Interviewer: The target is an ArsR family transcriptional regulator from Caenispirillum bisanense, or possibly one domain of it: MSMTGDPQTQVMADRLAALGHPTRITIVEHLAHCPEGLAVTALQEALGIPLSTLSHHLVKLVHCGIVSQHRNGRTLLCRVEAGVLADVSSRLSPAARPPDGEA

The starting design is an 85-residue minibinder: SSAERARRALERAAYRLVEAADNGEDLSDAENAALEAAEDVVAQGVDEELRENVEILFDNIIFMLESPERRRRVEELRRRAFGEQ

In silico complex, binder last:
């Protein structure tokens, strides 16, 4: 299988592995509903898990590019990268892509 | 540059903490590496354009550290580099 060593396939594999956890799916779902971002503290309150556990999951999601983090003063904001999620979806389900021929 | 190399080492150290926790491993080696990387970042300095990235790395590492002593030391380094949190 000639594509198993392809860097872009490896990136996709890393992203899917990061999403393959119930807590990380829940994080992404919360962030998807708030495109402006959610504070780490708001995510912690919503999930009811220790901050160290949340940070562990967030670092995995950031590492593969699904989530980005930004500081706003003392607040650490998390956002989902909608383009990355769209890329994952379209690569695995090409029939769901818009028919307009966009690349 | 030595500042960019230090930043990348800090980034790798954060991920090594994640990996050690995932594998159920003792965190001591990963925590020591994170502390050493944090010390080096402070010593080398932080380019203004990367300041936010480095500050976030410090935050995530501090949240993940289990050793109270290592946490206090990294918190001190963060304070020296970025001010109070």
């Amino acid at each position: 299988m000639s594509m198993t060593g392809d860097p872009q396939t490896q990136v996709m594999a890393d992203r899917l592995a990061a999403l393959g956890h119930p807590t990380r799916i829940t994080i992404v779902e919360h962030l998807a509903h708030c495109p402006e971002g959610l504070a780490v503290t708001a995510l912690q309150e919503a999930l009811g898990i220790p901050l160290s556990t949340l940070s562990h999951h967030l670092v995995k999601l950031v590492h593969c590019g699904i989530v980005s983090q930004h500081r706003n003063g003392r607040t650490l904001l998390c956002r989902v990268e909608a383009g990355v999620l769209a890329d994952v979806s379209s690569r695995l389900s090409p029939a769901a892509r818009p028919p307009d021929g966009e690349a | 540059s030595s500042a960019e190399r230090a930043r990348r080492a800090l980034e790798r150290a954060a991920y090594r903490l994640v990996e050690a926790a995932d594998n159920g491993e003792d965190l001591s080696d990963a925590e020591n590496a994170a502390l050493e990387a944090a010390e080096d970042v402070v010593a080398q300095g932080v380019d203004e354009e990367l300041r936010e990235n480095v500050e976030i790395l410090f935050d995530n590492i501090i949240f993940m550290l289990e050793s109270p002593e290592r946490r206090r030391r990294v918190e001190e380094l963060r304070r020296r580099a970025f001010g109070e949190q």

Where do they meet?

Designer: Binder helix 1 lies against a target helix carrying His56, Val59, Lys60 and His63. Binder helix 3 reaches target Leu51, Ser55 and Val59, plus the strand residues Gln69, His70, Arg71 and Leu76. All structures and binding effects here are computed, not measured.

Interviewer: Binder Glu55 forms a salt bridge with target Arg71, and Ile56 packs against target Gln69, His70, Arg71 and Leu76. How does binding shift with Glu55Arg+Ile56Leu?

Designer: Predicted binding shifts sharply downward, and no reliable pose emerges. Arginine facing Arg71 probably turns attraction into repulsion, though leucine's different branching may contribute.

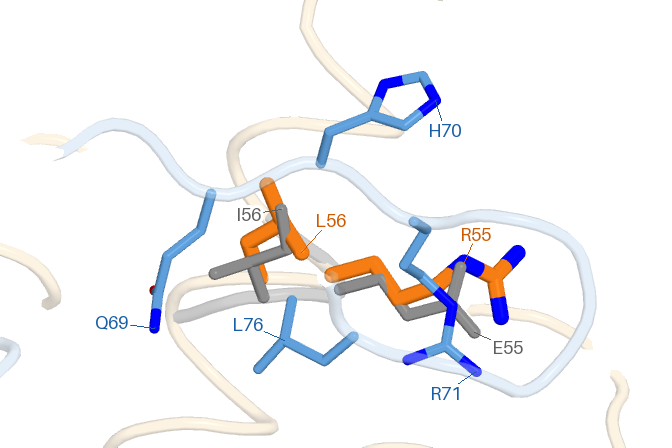
Glu55Arg+Ile56Leu beside target Gln69, His70, Arg71 and Leu76, with old side chains gray, new ones orange and target residues blue. Only one of the repeated predictions is pictured each time, with dashes for its possible hydrogen bonds; the description keeps to bonds found in a majority of the models.

Interviewer: Binder Tyr15 rests on target His63. Does Tyr15Met+Ile56Tyr, which also replaces that isoleucine against the strand, improve affinity?

Designer: No, predicted affinity drops. Met15 keeps His63, while Tyr56 touches target Val62, Gln69 and Leu76 but leaves His70 and Arg71. The ring may fit the strand less well, although neither mutation is isolated.

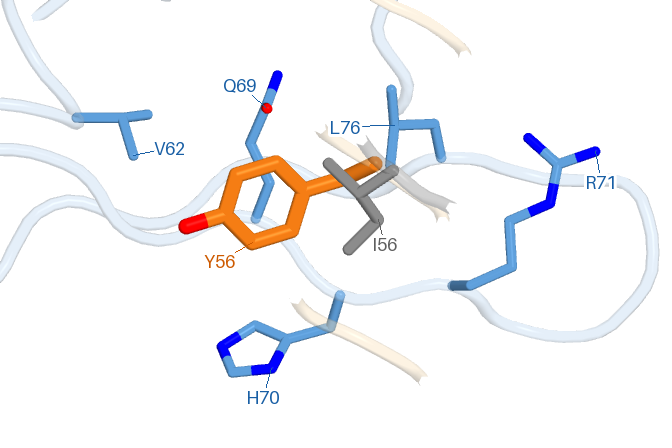
Ile56Tyr with target Val62, Gln69, His70, Arg71 and Leu76.

Interviewer: Binder Ala14 has no consistent target contact. What does Ala14Glu do to the bound state?

Designer: The modelled bound state is stabilised, making this mutant the incumbent, the design to beat. Glu14 packs against target Val59. Its longer side chain probably covers hydrophobic surface that alanine cannot reach.

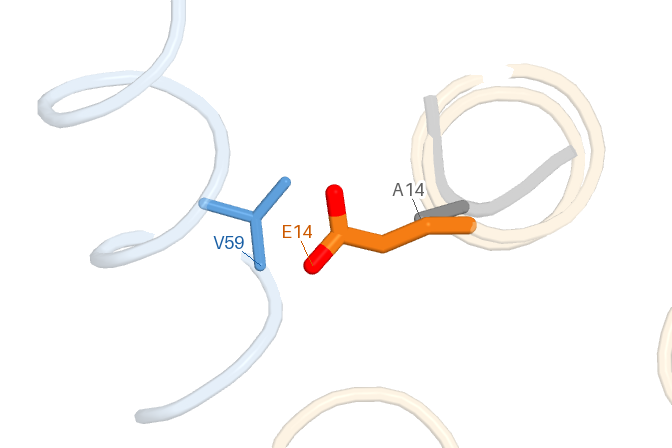
Ala14Glu with target Val59.

Interviewer: Binder Tyr15 now touches target Val59 and His63. Does binding shift with Tyr15Glu?

Designer: It hardly shifts in the prediction, so the incumbent stays. Glu15 only grazes His63, suggesting that the ring's packing contributes little.

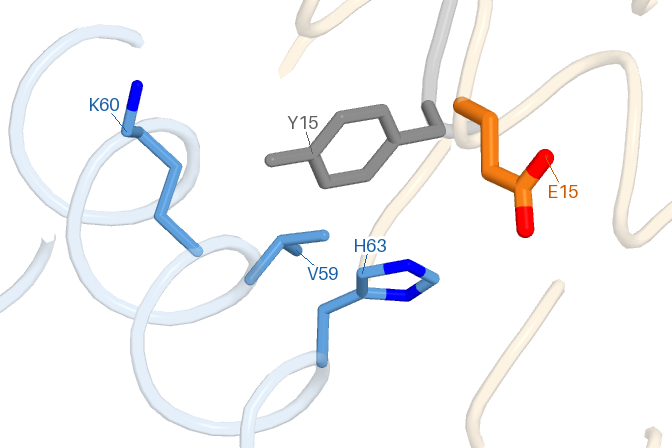
Tyr15Glu with target Val59, Lys60 and His63.

Interviewer: Binder Glu55 now just packs against target Arg71, and Phe63 against target Val40, Leu51 and Ser55. Is affinity improved by Glu55Gln+Phe63Met?

Designer: Yes, predicted affinity improves, and both mutations carry forward. The new residues keep the same partners, and binder Asn60 gains a backbone hydrogen bond with target Ser55. Some packing disappears: binder Ala21 from His56, Ile56 from Arg71, and Met64 from Val59. Flexible methionine may let the helix settle differently, but I cannot divide the credit.

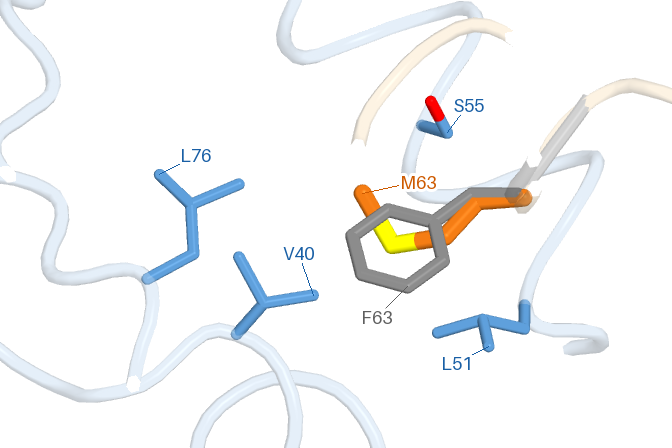
Phe63Met with target Val40, Leu51, Ser55 and Leu76.

Interviewer: Binder Met64 lies against target Ser55 and His56. How would you characterise the impact of Met64Gln?

Designer: The computed bound state is essentially unaltered, and methionine stays. Gln64 touches only Ser55. This rather polar patch seems to accept an amide of similar length.

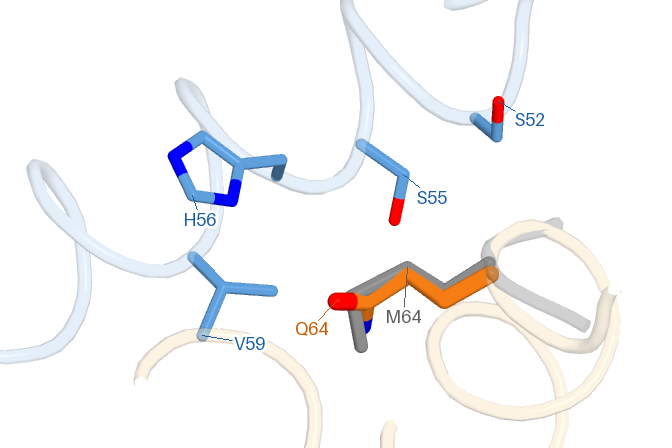
Met64Gln with target Ser52, Ser55, His56 and Val59.

Interviewer: Binder Val18 sits among target His56, Val59 and Lys60. Which way does binding go with Val18Arg?

Designer: Steeply downward in the prediction, with no dependable placement of the binder. Arginine is probably too large for this space, and it brings positive charge toward Lys60.

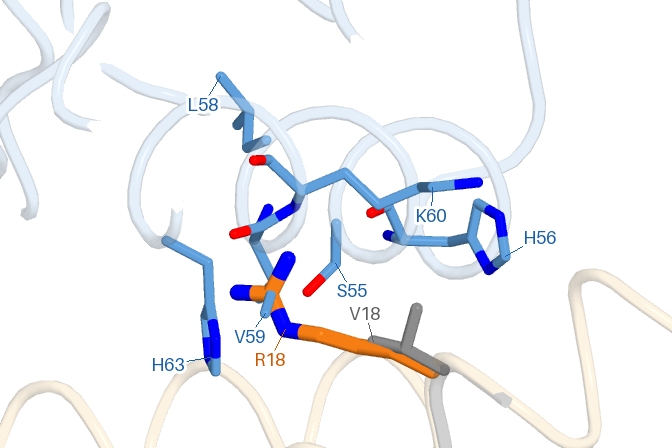
Val18Arg laid onto the incumbent's pose, with target Ser55, His56, Leu58, Val59, Lys60 and His63.

Interviewer: Binder Tyr15 contacts target His63, and Ile56 contacts target Gln69, His70 and Leu76. Does Tyr15Asp+Ile56Lys raise affinity?

Designer: No, expected affinity falls heavily, and the pose becomes uncertain. Since position 15 tolerates glutamate, I suspect Lys56, which puts a charge against Leu76 and near Arg71. Aspartate could also weaken helix 1.

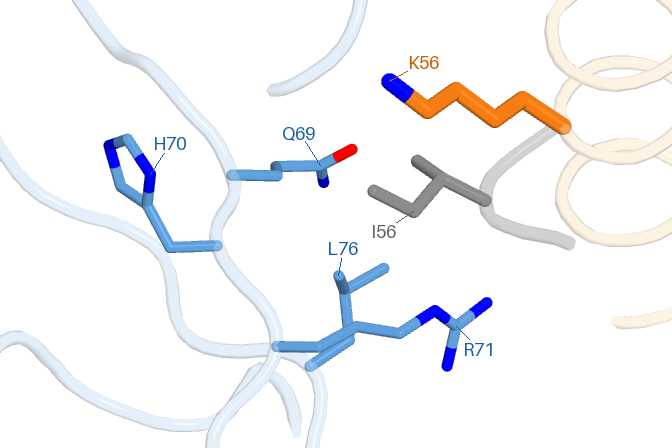
Ile56Lys with target Gln69, His70, Arg71 and Leu76.

Interviewer: Binder Asp22 hydrogen-bonds to target His56 and pairs with Lys60. Binder Glu52 hydrogen-bonds to target His70 and the Arg71 backbone. How does the bound state respond to Asp22Val+Glu52Lys?

Designer: It is predicted to be strongly destabilised, with no trustworthy pose. Valine cannot make aspartate's polar bonds, and lysine adds positive charge near Arg71. Either could be responsible.

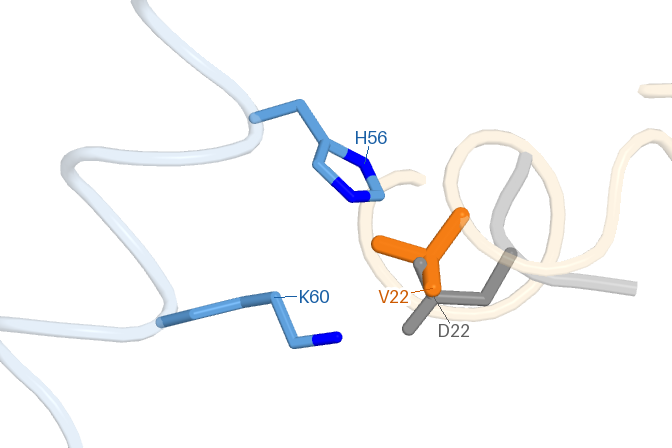
Asp22Val laid onto the incumbent's pose, with target His56 and Lys60.

Interviewer: Binder Asp59 makes a salt bridge with target Arg71, while binder Arg78 sits near that same positive charge. How does binding shift with Asp59Glu+Arg78Val?

Designer: Far downward, by the prediction. Yet Glu59 keeps the bridge and packs on Arg71, binder Ile56 regains contact with it, and Val78 leaves the interface, removing the like charge. The contacts don't explain this loss.

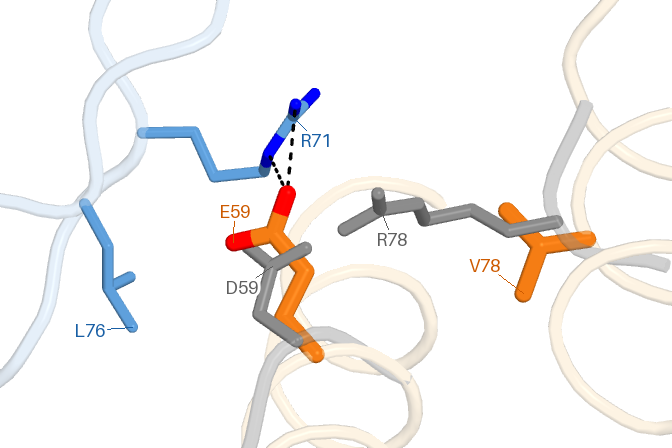
Asp59Glu+Arg78Val with target Arg71 and Leu76.

Interviewer: Binder Val18 touches target His56, Val59 and Lys60, whereas Glu19 has no regular partner. Does Val18Ala+Glu19Asp improve affinity?

Designer: Yes, computed affinity improves, and this becomes the incumbent. Ala18 keeps His56 and Val59, and Asp19 forms a salt bridge with Lys60. Binder Tyr15 also packs against and hydrogen-bonds to Lys60, while Ala21 returns to His56. Alanine may make room for the lysine to meet these partners, though the two effects are not separated.

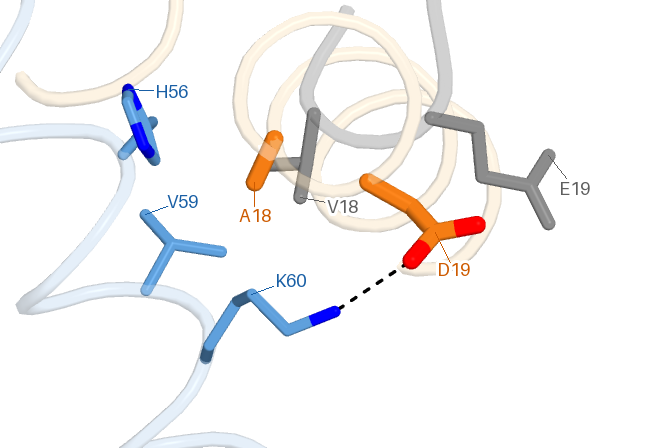
Val18Ala+Glu19Asp with target His56, Val59 and Lys60.

Interviewer: Binder Glu52 bonds to target His70 and Arg71. Binder Asn60 hydrogen-bonds with target Ser55 and Gln69 and packs on Val59. What is the impact of Glu52Asp+Asn60Gln?

Designer: The modelled bound state is destabilised. Asp52 merely brushes Arg71, and binder Arg78 no longer lies near that residue. Gln60 keeps Val59 and bonds further to Ser55, but loses Gln69. Asparagine's length may be what lets it link the target's helix and strand, though both mutations cost contacts.

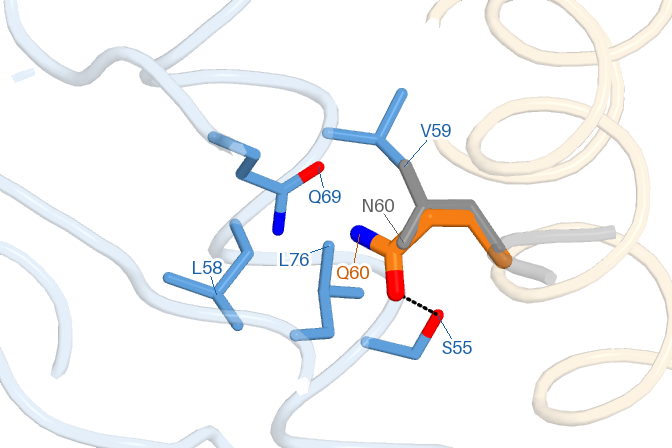
Asn60Gln with target Ser55, Leu58, Val59, Gln69 and Leu76.

Interviewer: Binder Gln55 leans on target Arg71, and Met63 on target Leu51 and Ser55. Does Gln55Glu+Met63Tyr shift binding?

Designer: Predicted binding doesn't shift appreciably, so the incumbent stays. Glu55 forms a salt bridge with Arg71 and Tyr63 keeps methionine's partners, but binder Asn60 loses its backbone bond with Ser55. Gain and loss may cancel.

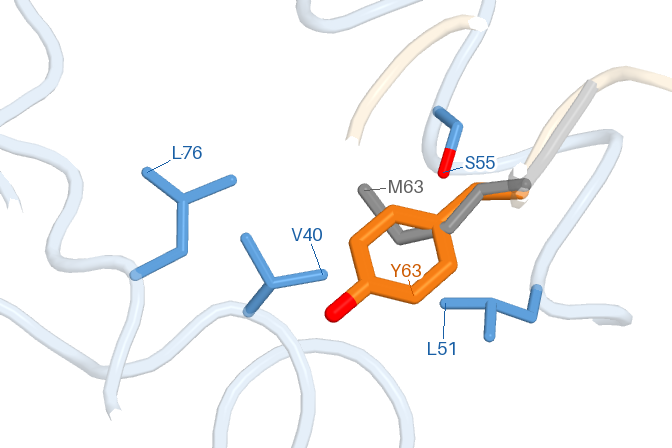
Met63Tyr with target Val40, Leu51, Ser55 and Leu76.

Interviewer: Binder Glu14 covers target Val59, and binder Asp59 pairs with target Arg71. Is affinity better with Glu14Val+Asp59Met?

Designer: No, predicted affinity drops greatly. Val14 still touches Val59. Met59 packs against target Arg71, Thr75 and Leu76, and binder Gln55 gains a hydrogen bond to Arg71. However, the salt bridge goes, as do the Tyr15 bond to Lys60 and Glu52's His70 bond and Arg71 packing. Hydrophobic contact probably cannot replace the charge pair, though valine may also strain helix 1.

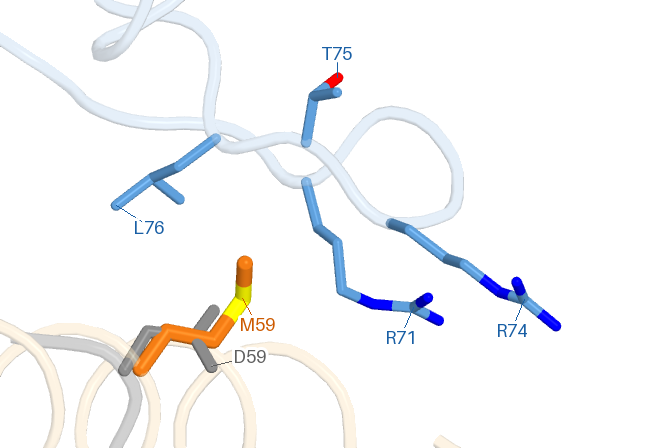
Asp59Met with target Arg71, Arg74, Thr75 and Leu76.

Interviewer: Binder Tyr15 bonds to target Lys60 and touches His63, and Gln85 makes a backbone hydrogen bond with target Arg74. How does Tyr15Ser+Gln85Ile affect the bound state?

Designer: It is about the same in the model, and neither mutation is kept. Ser15 scarcely reaches His63, and Ile85 has no lasting contact. Both original interactions look dispensable.

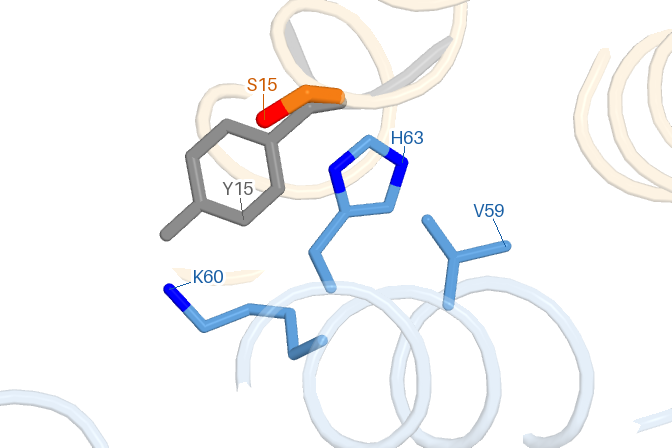
Tyr15Ser with target Val59, Lys60 and His63.

Interviewer: What shift comes from Glu52Pro, which replaces the binder glutamate bonded to target His70 and the Arg71 backbone?

Designer: Practically none is predicted, and the incumbent stands. Pro52 makes no stable target contact, and binder Met63 loses Ser55. Glutamate's bonds apparently add little overall. That points toward Asn60Gln in the earlier pair with Glu52Asp, without proving it.

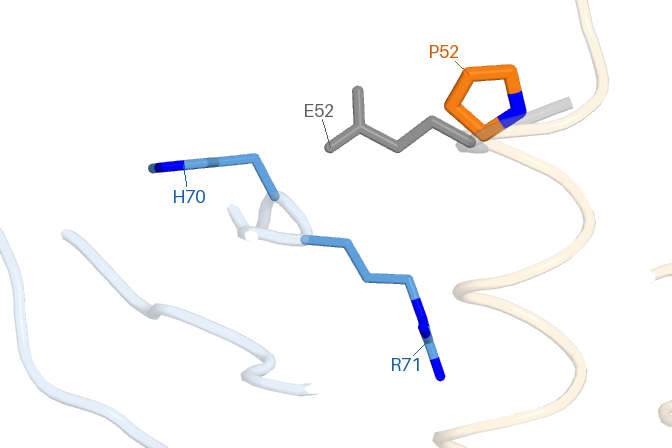
Glu52Pro with target His70 and Arg71.

Interviewer: Binder Glu14 touches target Val59, and Tyr15 engages target Lys60 and His63. Does Glu14Asp+Tyr15Phe improve affinity?

Designer: No, computed affinity drops sharply, leaving no convincing pose. Phenylalanine lacks the hydroxyl, but Ser15 loses the Lys60 bond at little cost. I therefore suspect Asp14, which offers Val59 less hydrocarbon and favors helices less than glutamate does.

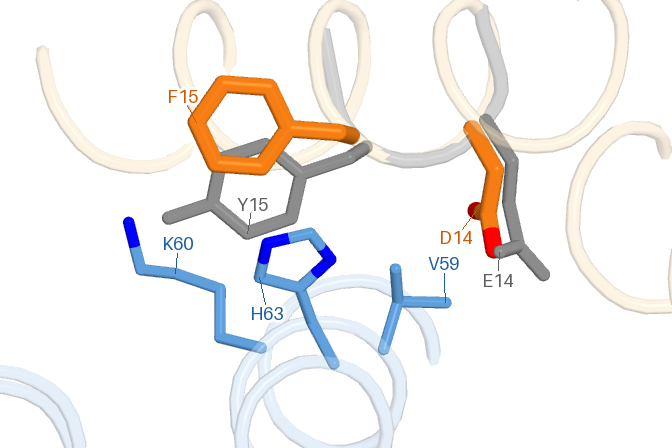
Glu14Asp+Tyr15Phe laid onto the incumbent's pose, with target Val59, Lys60 and His63.

Interviewer: Binder Asn60 links target Ser55, Val59 and Gln69, while Met64 packs against target Ser55, His56 and Val59. What happens to the bound state with Asn60Ser+Met64Tyr?

Designer: It is severely destabilised in the prediction, and the binder's position is unresolved. Serine may be too short to reach Gln69, and tyrosine may crowd the target helix where slimmer methionine and glutamine fit.

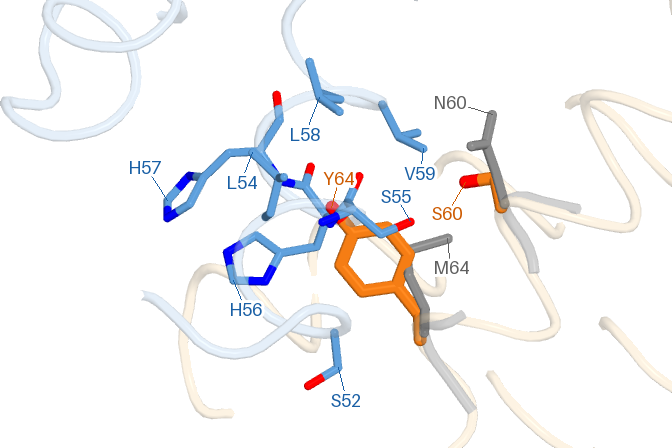
Asn60Ser+Met64Tyr laid onto the incumbent's pose, with target Ser52, Leu54, Ser55, His56, His57, Leu58 and Val59.

Interviewer: Which design comes out best overall?

Designer: The one carrying Ala14Glu+Val18Ala+Glu19Asp+Glu55Gln+Phe63Met. It is predicted to bind far better than the start, with a confidently modelled interface. Its sequence is: SSAERARRALERAEYRLADAADNGEDLSDAENAALEAAEDVVAQGVDEELRENVQILFDNIIMMLESPERRRRVEELRRRAFGEQ

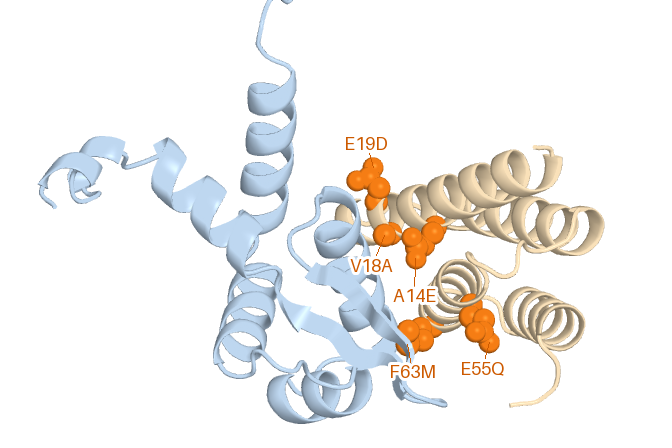
The final complex, with the target pale blue, the binder pale orange and side chains that differ from the start as orange spheres.

Interviewer: So what does this target want from a binder?

Designer: The predictions favor acidic side chains facing its positive charges, with closely fitted packing between them. On binder helix 1, that means Asp19 and Asp22 around target Lys60, with Asp22 also reaching target Arg24 and His56. They favor glutamate at 14 against target Val59, and a small residue at 18.

On binder helix 3, they favor Ile56 against the strand, Asp59 paired with target Arg71, and Asn60 spanning target Ser55 and Gln69. Those preferences come from paired mutations, so each is less certain. Glutamine at 55 and flexible methionines at 63 and 64 complete the surface, with some latitude. Binder positions 15, 52 and 85 can give up their contacts at little predicted cost.

The predictions argue against bulk at 18, aspartate at 14, and probably an aromatic ring at 56 or 64. Above all, avoid adding positive charge near target Lys60 or Arg71: every mutant with a new arginine or lysine at binder position 18, 52, 55 or 56 is predicted to bind far worse.